Reading a minibinder's interface with a DinB family protein

The starting design is a 63-residue minibinder with three helices. It lays the second of them along its target, a DinB family protein from Bacillales.

Target sequence: MIHNINEYVEYLESVRKRTMQYVKATPSFTLEWKPAENKFSTGDLLRHLGSSQLMFLSILEQKGWTYPGHERSKGETIEEITHYLEACHVKFIKGLLILGNDLLTKKIPTMHGHEVSSWRIMMAFIEHEIHHRGQLSSYLQNNNVEPPQIFGLKIEQVKRL

Starting binder sequence: SDVEEARAMLKDVKKMPQFMLDFGGRLYVAMLDEMIEDTDNEEDKEIIKEVKKEIEEYVKENS

A model of the two together, with the target as the first chain:
Amino acid sequence: MIHNINEYVEYLESVRKRTMQYVKATPSFTLEWKPAENKFSTGDLLRHLGSSQLMFLSILEQKGWTYPGHERSKGETIEEITHYLEACHVKFIKGLLILGNDLLTKKIPTMHGHEVSSWRIMMAFIEHEIHHRGQLSSYLQNNNVEPPQIFGLKIEQVKRL
Amino acid sequence: SDVEEARAMLKDVKKMPQFMLDFGGRLYVAMLDEMIEDTDNEEDKEIIKEVKKEIEEYVKENS
């Protein structure tokens, strides 16, 4: 269980740090590729990682379900997209710290007149990012890009022990 | 009623554009989990759990 906002932020930082390894491994030439007409392109998926942070923050601040979009104006190269993602992440972290520990016990009014515990929303964000990181890994493999090494060891290094 | 609200949430999920579906579905599941915890009527609780399952299946198939 998350005991305070700083503990959640530490967890969120570790999740985003791993996500950013996949983002930075993404070649700009793959950004228009999509697995099907009704799916994210690679670029839309990457920009979505930033814009979804802003939407989750808006919900937690009780400002509603506002989504900034994922248009190319948010970045047309991996470098530009990375800047956008970093800006969104800074805003998300700052917003969480301003909301503070009260967020962990707060209930957020939602559509249909119901309330939901904000900690459920906070965990939903983590699940959302991990899901899309898995999608990004699949996109990279479909474009013959080696995903980043997560554990820091290669299989041949393990065998030599 | 909580059942009517849950059914309305399923309708909302089915109207979501594909790019919203994963995060919107997770937010509706979070709302339904809260409702299930707060609902005292066991028959209503089971209906809401069935709606939650329908949302999860729809998201899996369409996201």

Along helix 2, binder F19, F23, L27 and Y28 cover a largely hydrophobic surface that includes target F40, M55, F56, W65, Y67 and I121. Farther along, the binder's acidic E34, E37 and D38 meet the target's basic K107 and R120. Helix 1 reaches the target loop carrying H112, and the binder's C-terminus touches target K39. All structures and outcomes here come from computational prediction, and none has been measured in a laboratory.

What happens with A30T, which puts a branched, polar side chain in the middle of binder helix 2?

Result: The mutant ranks lower than the starting design, which remains the running best. Threonine rests against target R120 as alanine does, but the binder shifts, and its F19 loses touch with target F40 and H70. New contacts form elsewhere, yet the shift suggests that this spot has little room for extra bulk.

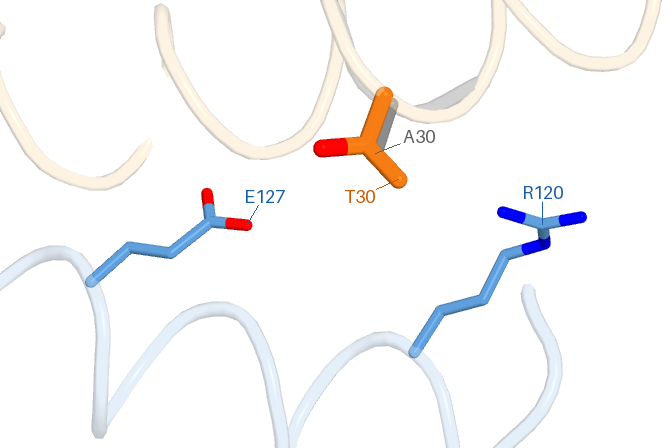
A30T near target R120 and E127, with the old binder laid onto the new pose, the old side chain gray, the new one orange and target residues blue. Throughout, dashed lines are the polar contacts of just the one model drawn; a bond that most other predictions lack is treated as absent in the text.

How does L27I fare, moving a side-chain branch closer to the backbone of helix 2?

Result: It ranks about level with the running best and is not kept. Isoleucine holds on to target W65 and I121 while exchanging F56 for T110. This hydrophobic patch seems to accept either isomer.

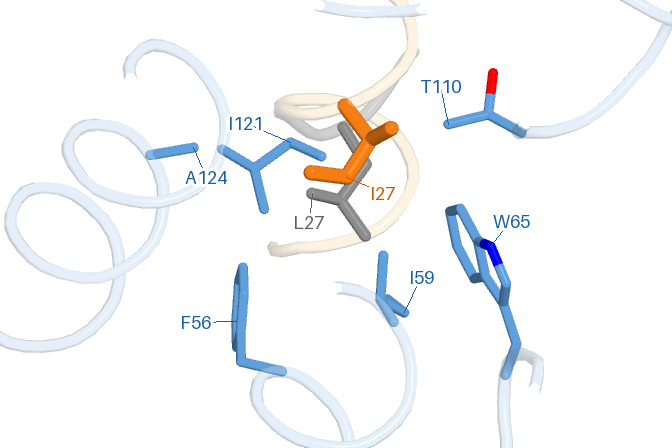
L27I among target F56, I59, W65, T110, I121 and A124.

What follows from E34K, a charge reversal late in helix 2?

Result: This mutant is expected to be a far weaker binder, and the start stands. The glutamate forms salt bridges with target K107 and R120 and hydrogen bonds with the side chain and backbone of target S117. With lysine, the binder cannot be placed reliably. A positive charge would plausibly be repelled here, and lysine cannot accept hydrogen bonds as a carboxylate does.

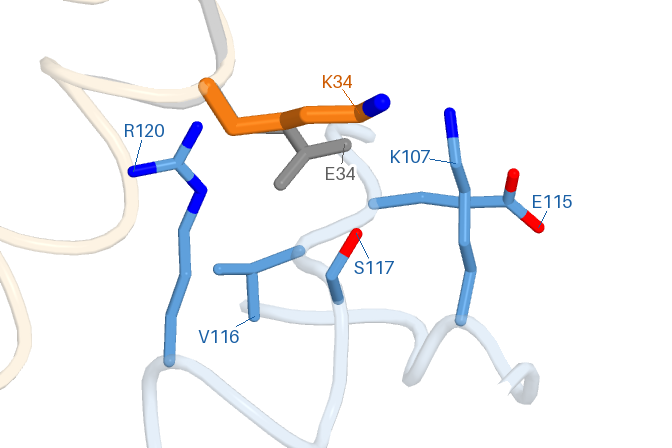
E34K laid onto the earlier design's pose, near target K107, S117 and R120.

And what of E5R, a charge reversal in helix 1?

Result: The mutation is computed to be favorable and enters the running best. Glutamate only leans on target H112, whereas arginine also donates a hydrogen bond to that residue's backbone. Its long reach probably helps fasten helix 1 to the target loop.

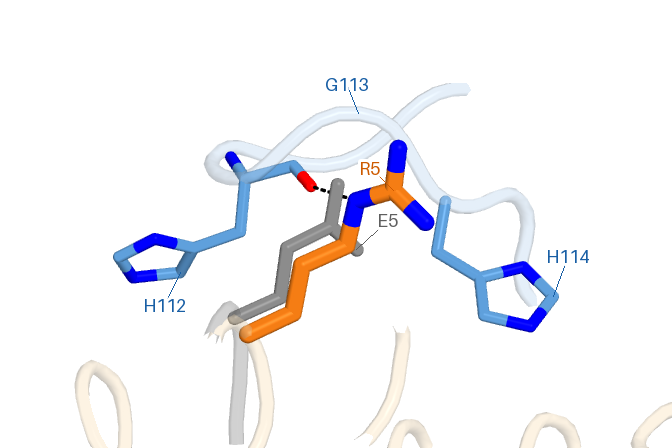
E5R beside target H112, G113 and H114.

What does Y28L+M35H do, removing one ring from helix 2 and adding another?

Result: The pair ranks lower and is dropped. Binder Y28 lies against target W65 and M111, while leucine merely grazes M111. Binder H35 keeps the methionine's contact with target H114 and adds a hydrogen bond to it. The lost aromatic packing may outweigh that gain, though the two mutations are not tested apart.

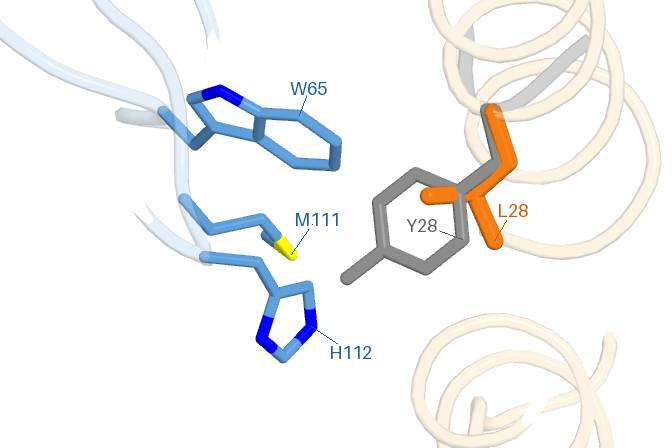
Y28L beside target W65, M111 and H112.

How does the design respond to R5S+E34N, which places neutral polar residues in helices 1 and 2?

Result: A much weaker binder is expected, so the running best is unchanged. No dependable pose emerges in which to read new contacts. Serine lacks the reach that arginine has toward target H112, and asparagine cannot form the glutamate's salt bridges with target K107 and R120. Either loss could contribute.

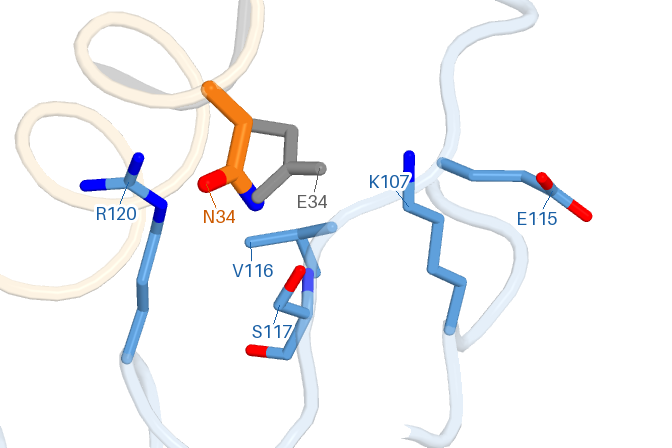
E34N laid onto the earlier design's pose, near target K107, S117 and R120.

What comes of L27W+E34Y, with two large aromatics on helix 2?

Result: The combination is computed to be highly unfavorable and is discarded. Again the binder's placement is uncertain. Tryptophan may crowd the space that leucine fills among target F56, I59, W65 and I121, while tyrosine removes the negative charge facing target K107 and R120. Lysine, asparagine and tyrosine at binder position 34 all coincide with an unsettled pose, which points to a need for an acid.

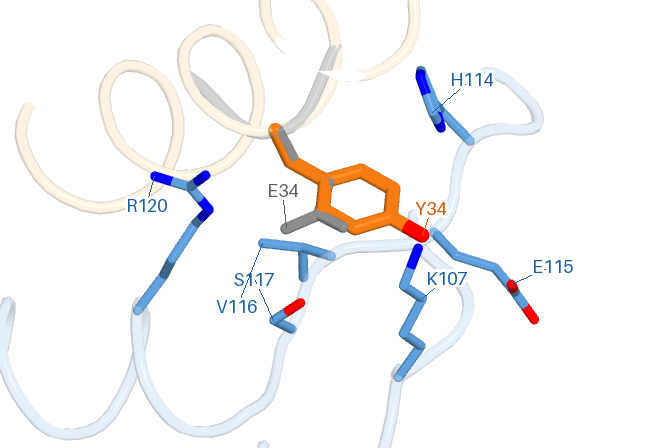
E34Y laid onto the earlier design's pose, near target K107, H114, S117 and R120.

Where does M31E rank, trading a hydrophobic side chain on helix 2 for a charged one?

Result: It ranks far higher and joins E5R in the running best. Methionine nestles against target W65, T110 and V116. Glutamate stays against T110 and forms a hydrogen bond with it, while binder M16 gains contact with target W65 and binder Y28 with target H112. The likely lesson is that a site occupied by a nonpolar residue can still offer a polar partner, here a threonine hydroxyl.

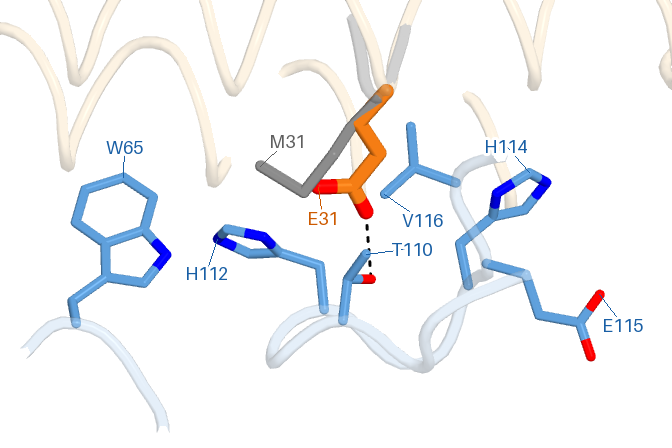
M31E among target W65, T110, H112, H114 and V116.

What is the effect of F19E+E34D, at opposite ends of helix 2?

Result: The mutant is expected to be a weaker binder and is set aside. Glutamate at binder position 19 still touches target F40 and H70 but loses the phenylalanine's contact with Y67. The shorter D34 keeps its bonds to target S117 and R120 and gives up K107, which pairs with binder D38. A charge among aromatic rings is a plausible cost, but this mutant alone cannot assign blame.

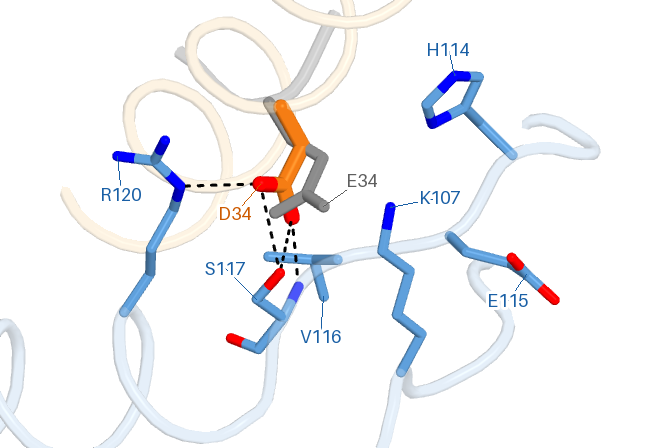
E34D near target K107, V116, S117 and R120.

How about D22V+E34D, which pairs the same aspartate with a valine early in helix 2?

Result: This pair ranks higher, and both mutations are carried forward. Binder V22 touches target H128 and H131, as D22 does, and adds H132. Binder D34 again holds target S117 and R120, and its neighbor D33 also forms a salt bridge with R120. The target's histidines may suit a nonpolar partner. Since E34D appears in both this mutant and the previous one, F19E now looks the likelier cause of that setback.

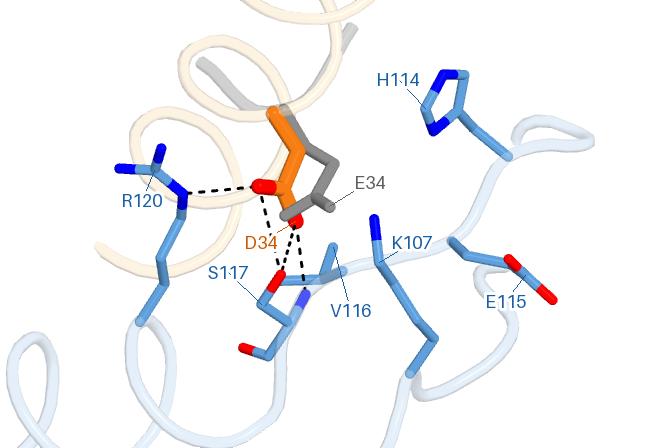
E34D with target K107, H114, V116, S117 and R120.

What difference does V59N make, over in helix 3?

Result: It is computed to be strongly unfavorable, and valine stays. Valine only brushes target H131, and asparagine makes no lasting contact with the target. Nearby, hydrogen bonds from binder N62 to target K39 and from binder S63 to target H131 disappear. The direct contact hardly explains so large a drop. Asparagine may disturb helix 3 or its packing within the binder.

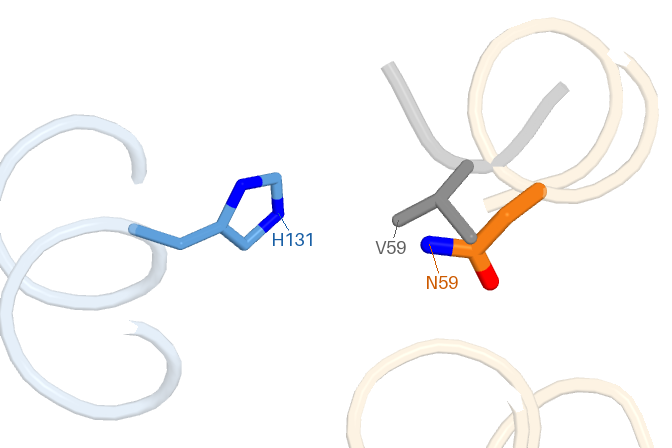
V59N near target H131.

What happens when F23P+R26L brings a proline and a leucine into helix 2?

Result: The mutant is expected to be a stronger binder and becomes the running best. Proline retains the phenylalanine's contacts with target H48, M55, F56 and H128. It loses target Y67, but binder M20 now reaches both Y67 and M55. Leucine gives up the arginine's salt bridge with target E127 and lies against E127 and H128. Proline often disrupts helices, and may be tolerated here because it sits fairly near the helix's start. Neither mutation can be credited alone.

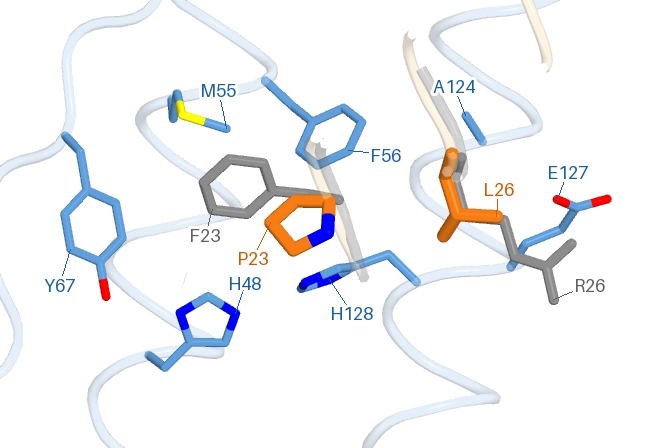
F23P+R26L among target H48, M55, F56, Y67, E127 and H128.

How does M20W+Y28T turn out, enlarging one helix 2 side chain and shrinking another?

Result: It ranks below the running best and is not adopted. Tryptophan keeps the methionine's contacts with target M55 and W65 but misses Y67. Threonine finds no consistent partner where tyrosine meets target W65 and H112, and helix 1 also loses contacts with H112. Both mutants that replace binder Y28 rank lower, hinting that its ring matters, although each carries a second mutation.

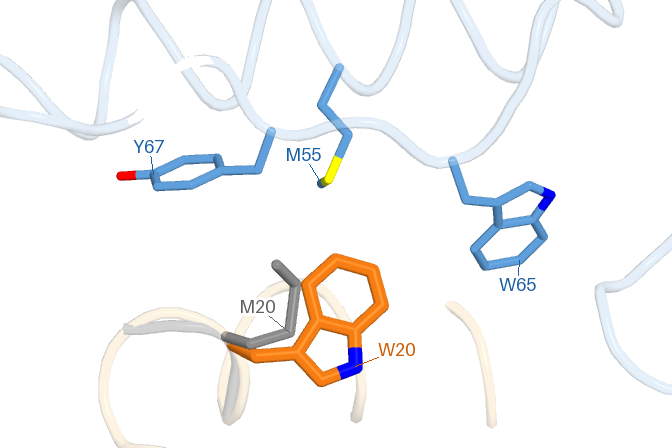
M20W beside target M55, W65 and Y67.

What about F19L+M20Y, which moves an aromatic ring one position along the start of helix 2?

Result: A far weaker binder is expected, so neither mutation is kept. Binder F19 spans target F40, Y67 and H70, whereas leucine touches K39 and F40. Binder Y20 retains target Y67 but lacks the methionine's contacts with M55 and W65. The original pair appears to fit this aromatic surface much better.

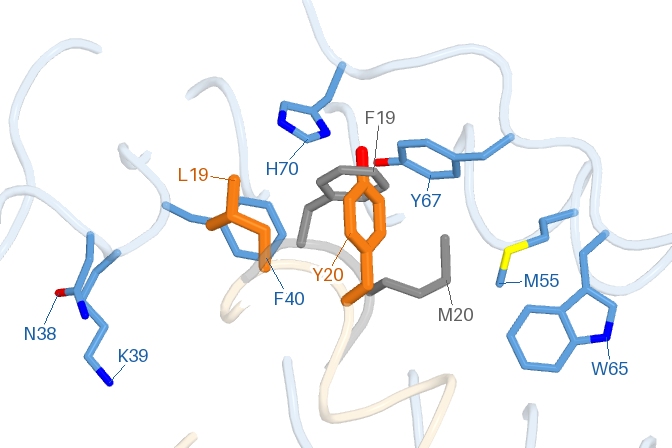
F19L+M20Y among target K39, F40, M55, W65, Y67 and H70.

What does G24K+A30G do, in effect relocating a glycine within helix 2?

Result: The change is computed to be unfavorable, and the running best holds. Lysine settles against target W65, which binder G24 scarcely reaches, but binder M16 loses its own contact with W65. Glycine at position 30 only skims target V116 and R120, where alanine sits against R120. Poorer packing or a more flexible helix could be responsible.

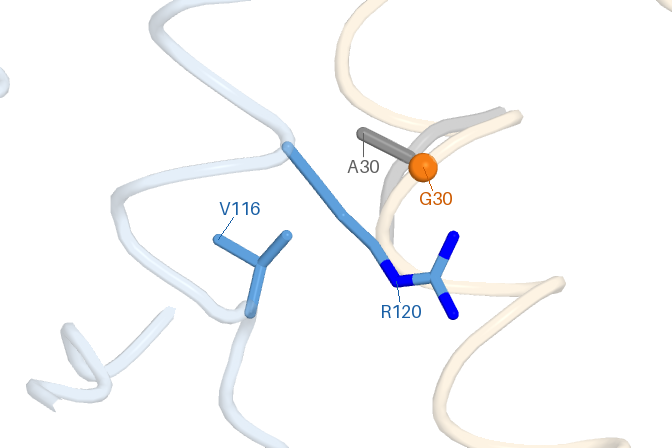
A30G near target V116 and R120.

How does A8Q compare, with a longer polar side chain on helix 1?

Result: The ranking is essentially unchanged, and alanine is retained. Neither residue engages the target steadily, which probably explains the indifference, despite some reshuffling of hydrogen bonds at target H112.

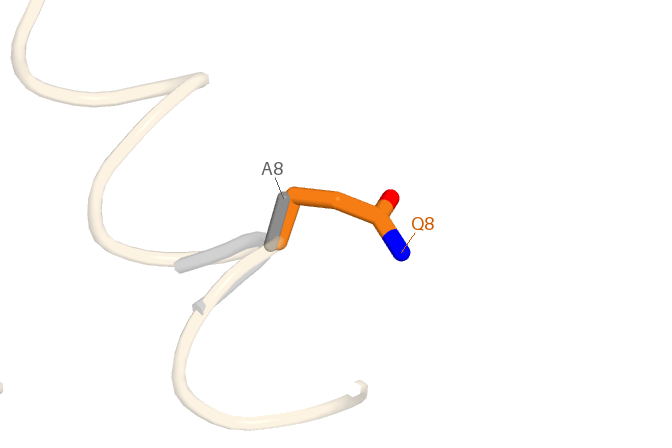
A8Q, with no target residue close enough to be drawn.

What is the outcome of L27M+A30M, which sets two flexible methionines in the middle of helix 2?

Result: The mutant ranks far lower and is rejected. Binder M27 keeps target F56, W65 and I121 but loses the leucine's contact with I59. Binder M30 adds target A124 to the alanine's contact with R120, while binder R5 loses its hydrogen bond to the backbone of target H112. Crowding at position 30 would agree with A30T, though L27M may share the blame.

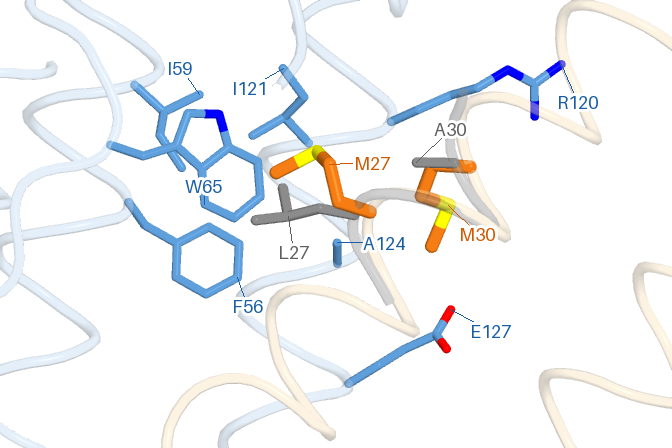
L27M+A30M among target F56, I59, W65, R120, I121 and A124.

The best design overall carries E5R+D22V+F23P+R26L+M31E+E34D. It ranks far higher than the start, and its interface is predicted with confidence.

Final binder sequence: SDVERARAMLKDVKKMPQFMLVPGGLLYVAELDDMIEDTDNEEDKEIIKEVKKEIEEYVKENS

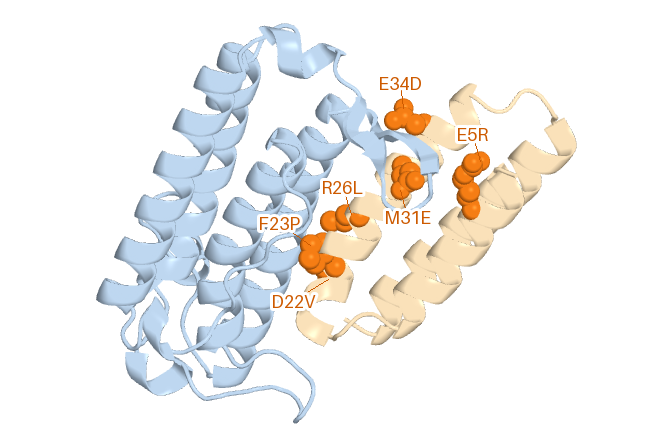
The whole final complex, with the target pale blue, the binder pale orange and the side chains that differ from the start as orange spheres.

Against this target, the predictions favor a binder whose helix 2 presents a hydrophobic face followed by an acidic one. Binder F19, M20, L27 and Y28 cover the target's aromatic surface around F40, F56, W65 and Y67. Rings appear preferable at 19 and 28, methionine at 20, and leucine or isoleucine at 27. Nonpolar V22, P23 and L26 suit the region around target H128, though each is tested only in combination.

On the polar side, the predictions favor glutamate at binder position 31 for target T110, and an acid of either length at 34 for target S117 and R120. Binder E37 and D38 add salt bridges to target R120 and K107, and arginine at binder position 5 reaches the backbone of target H112. The changes to avoid, on this computed evidence, are removing the negative charge at 34, replacing the rings at 19 and 28, departing from alanine at 30, and putting asparagine in place of V59, even though that valine hardly meets the target.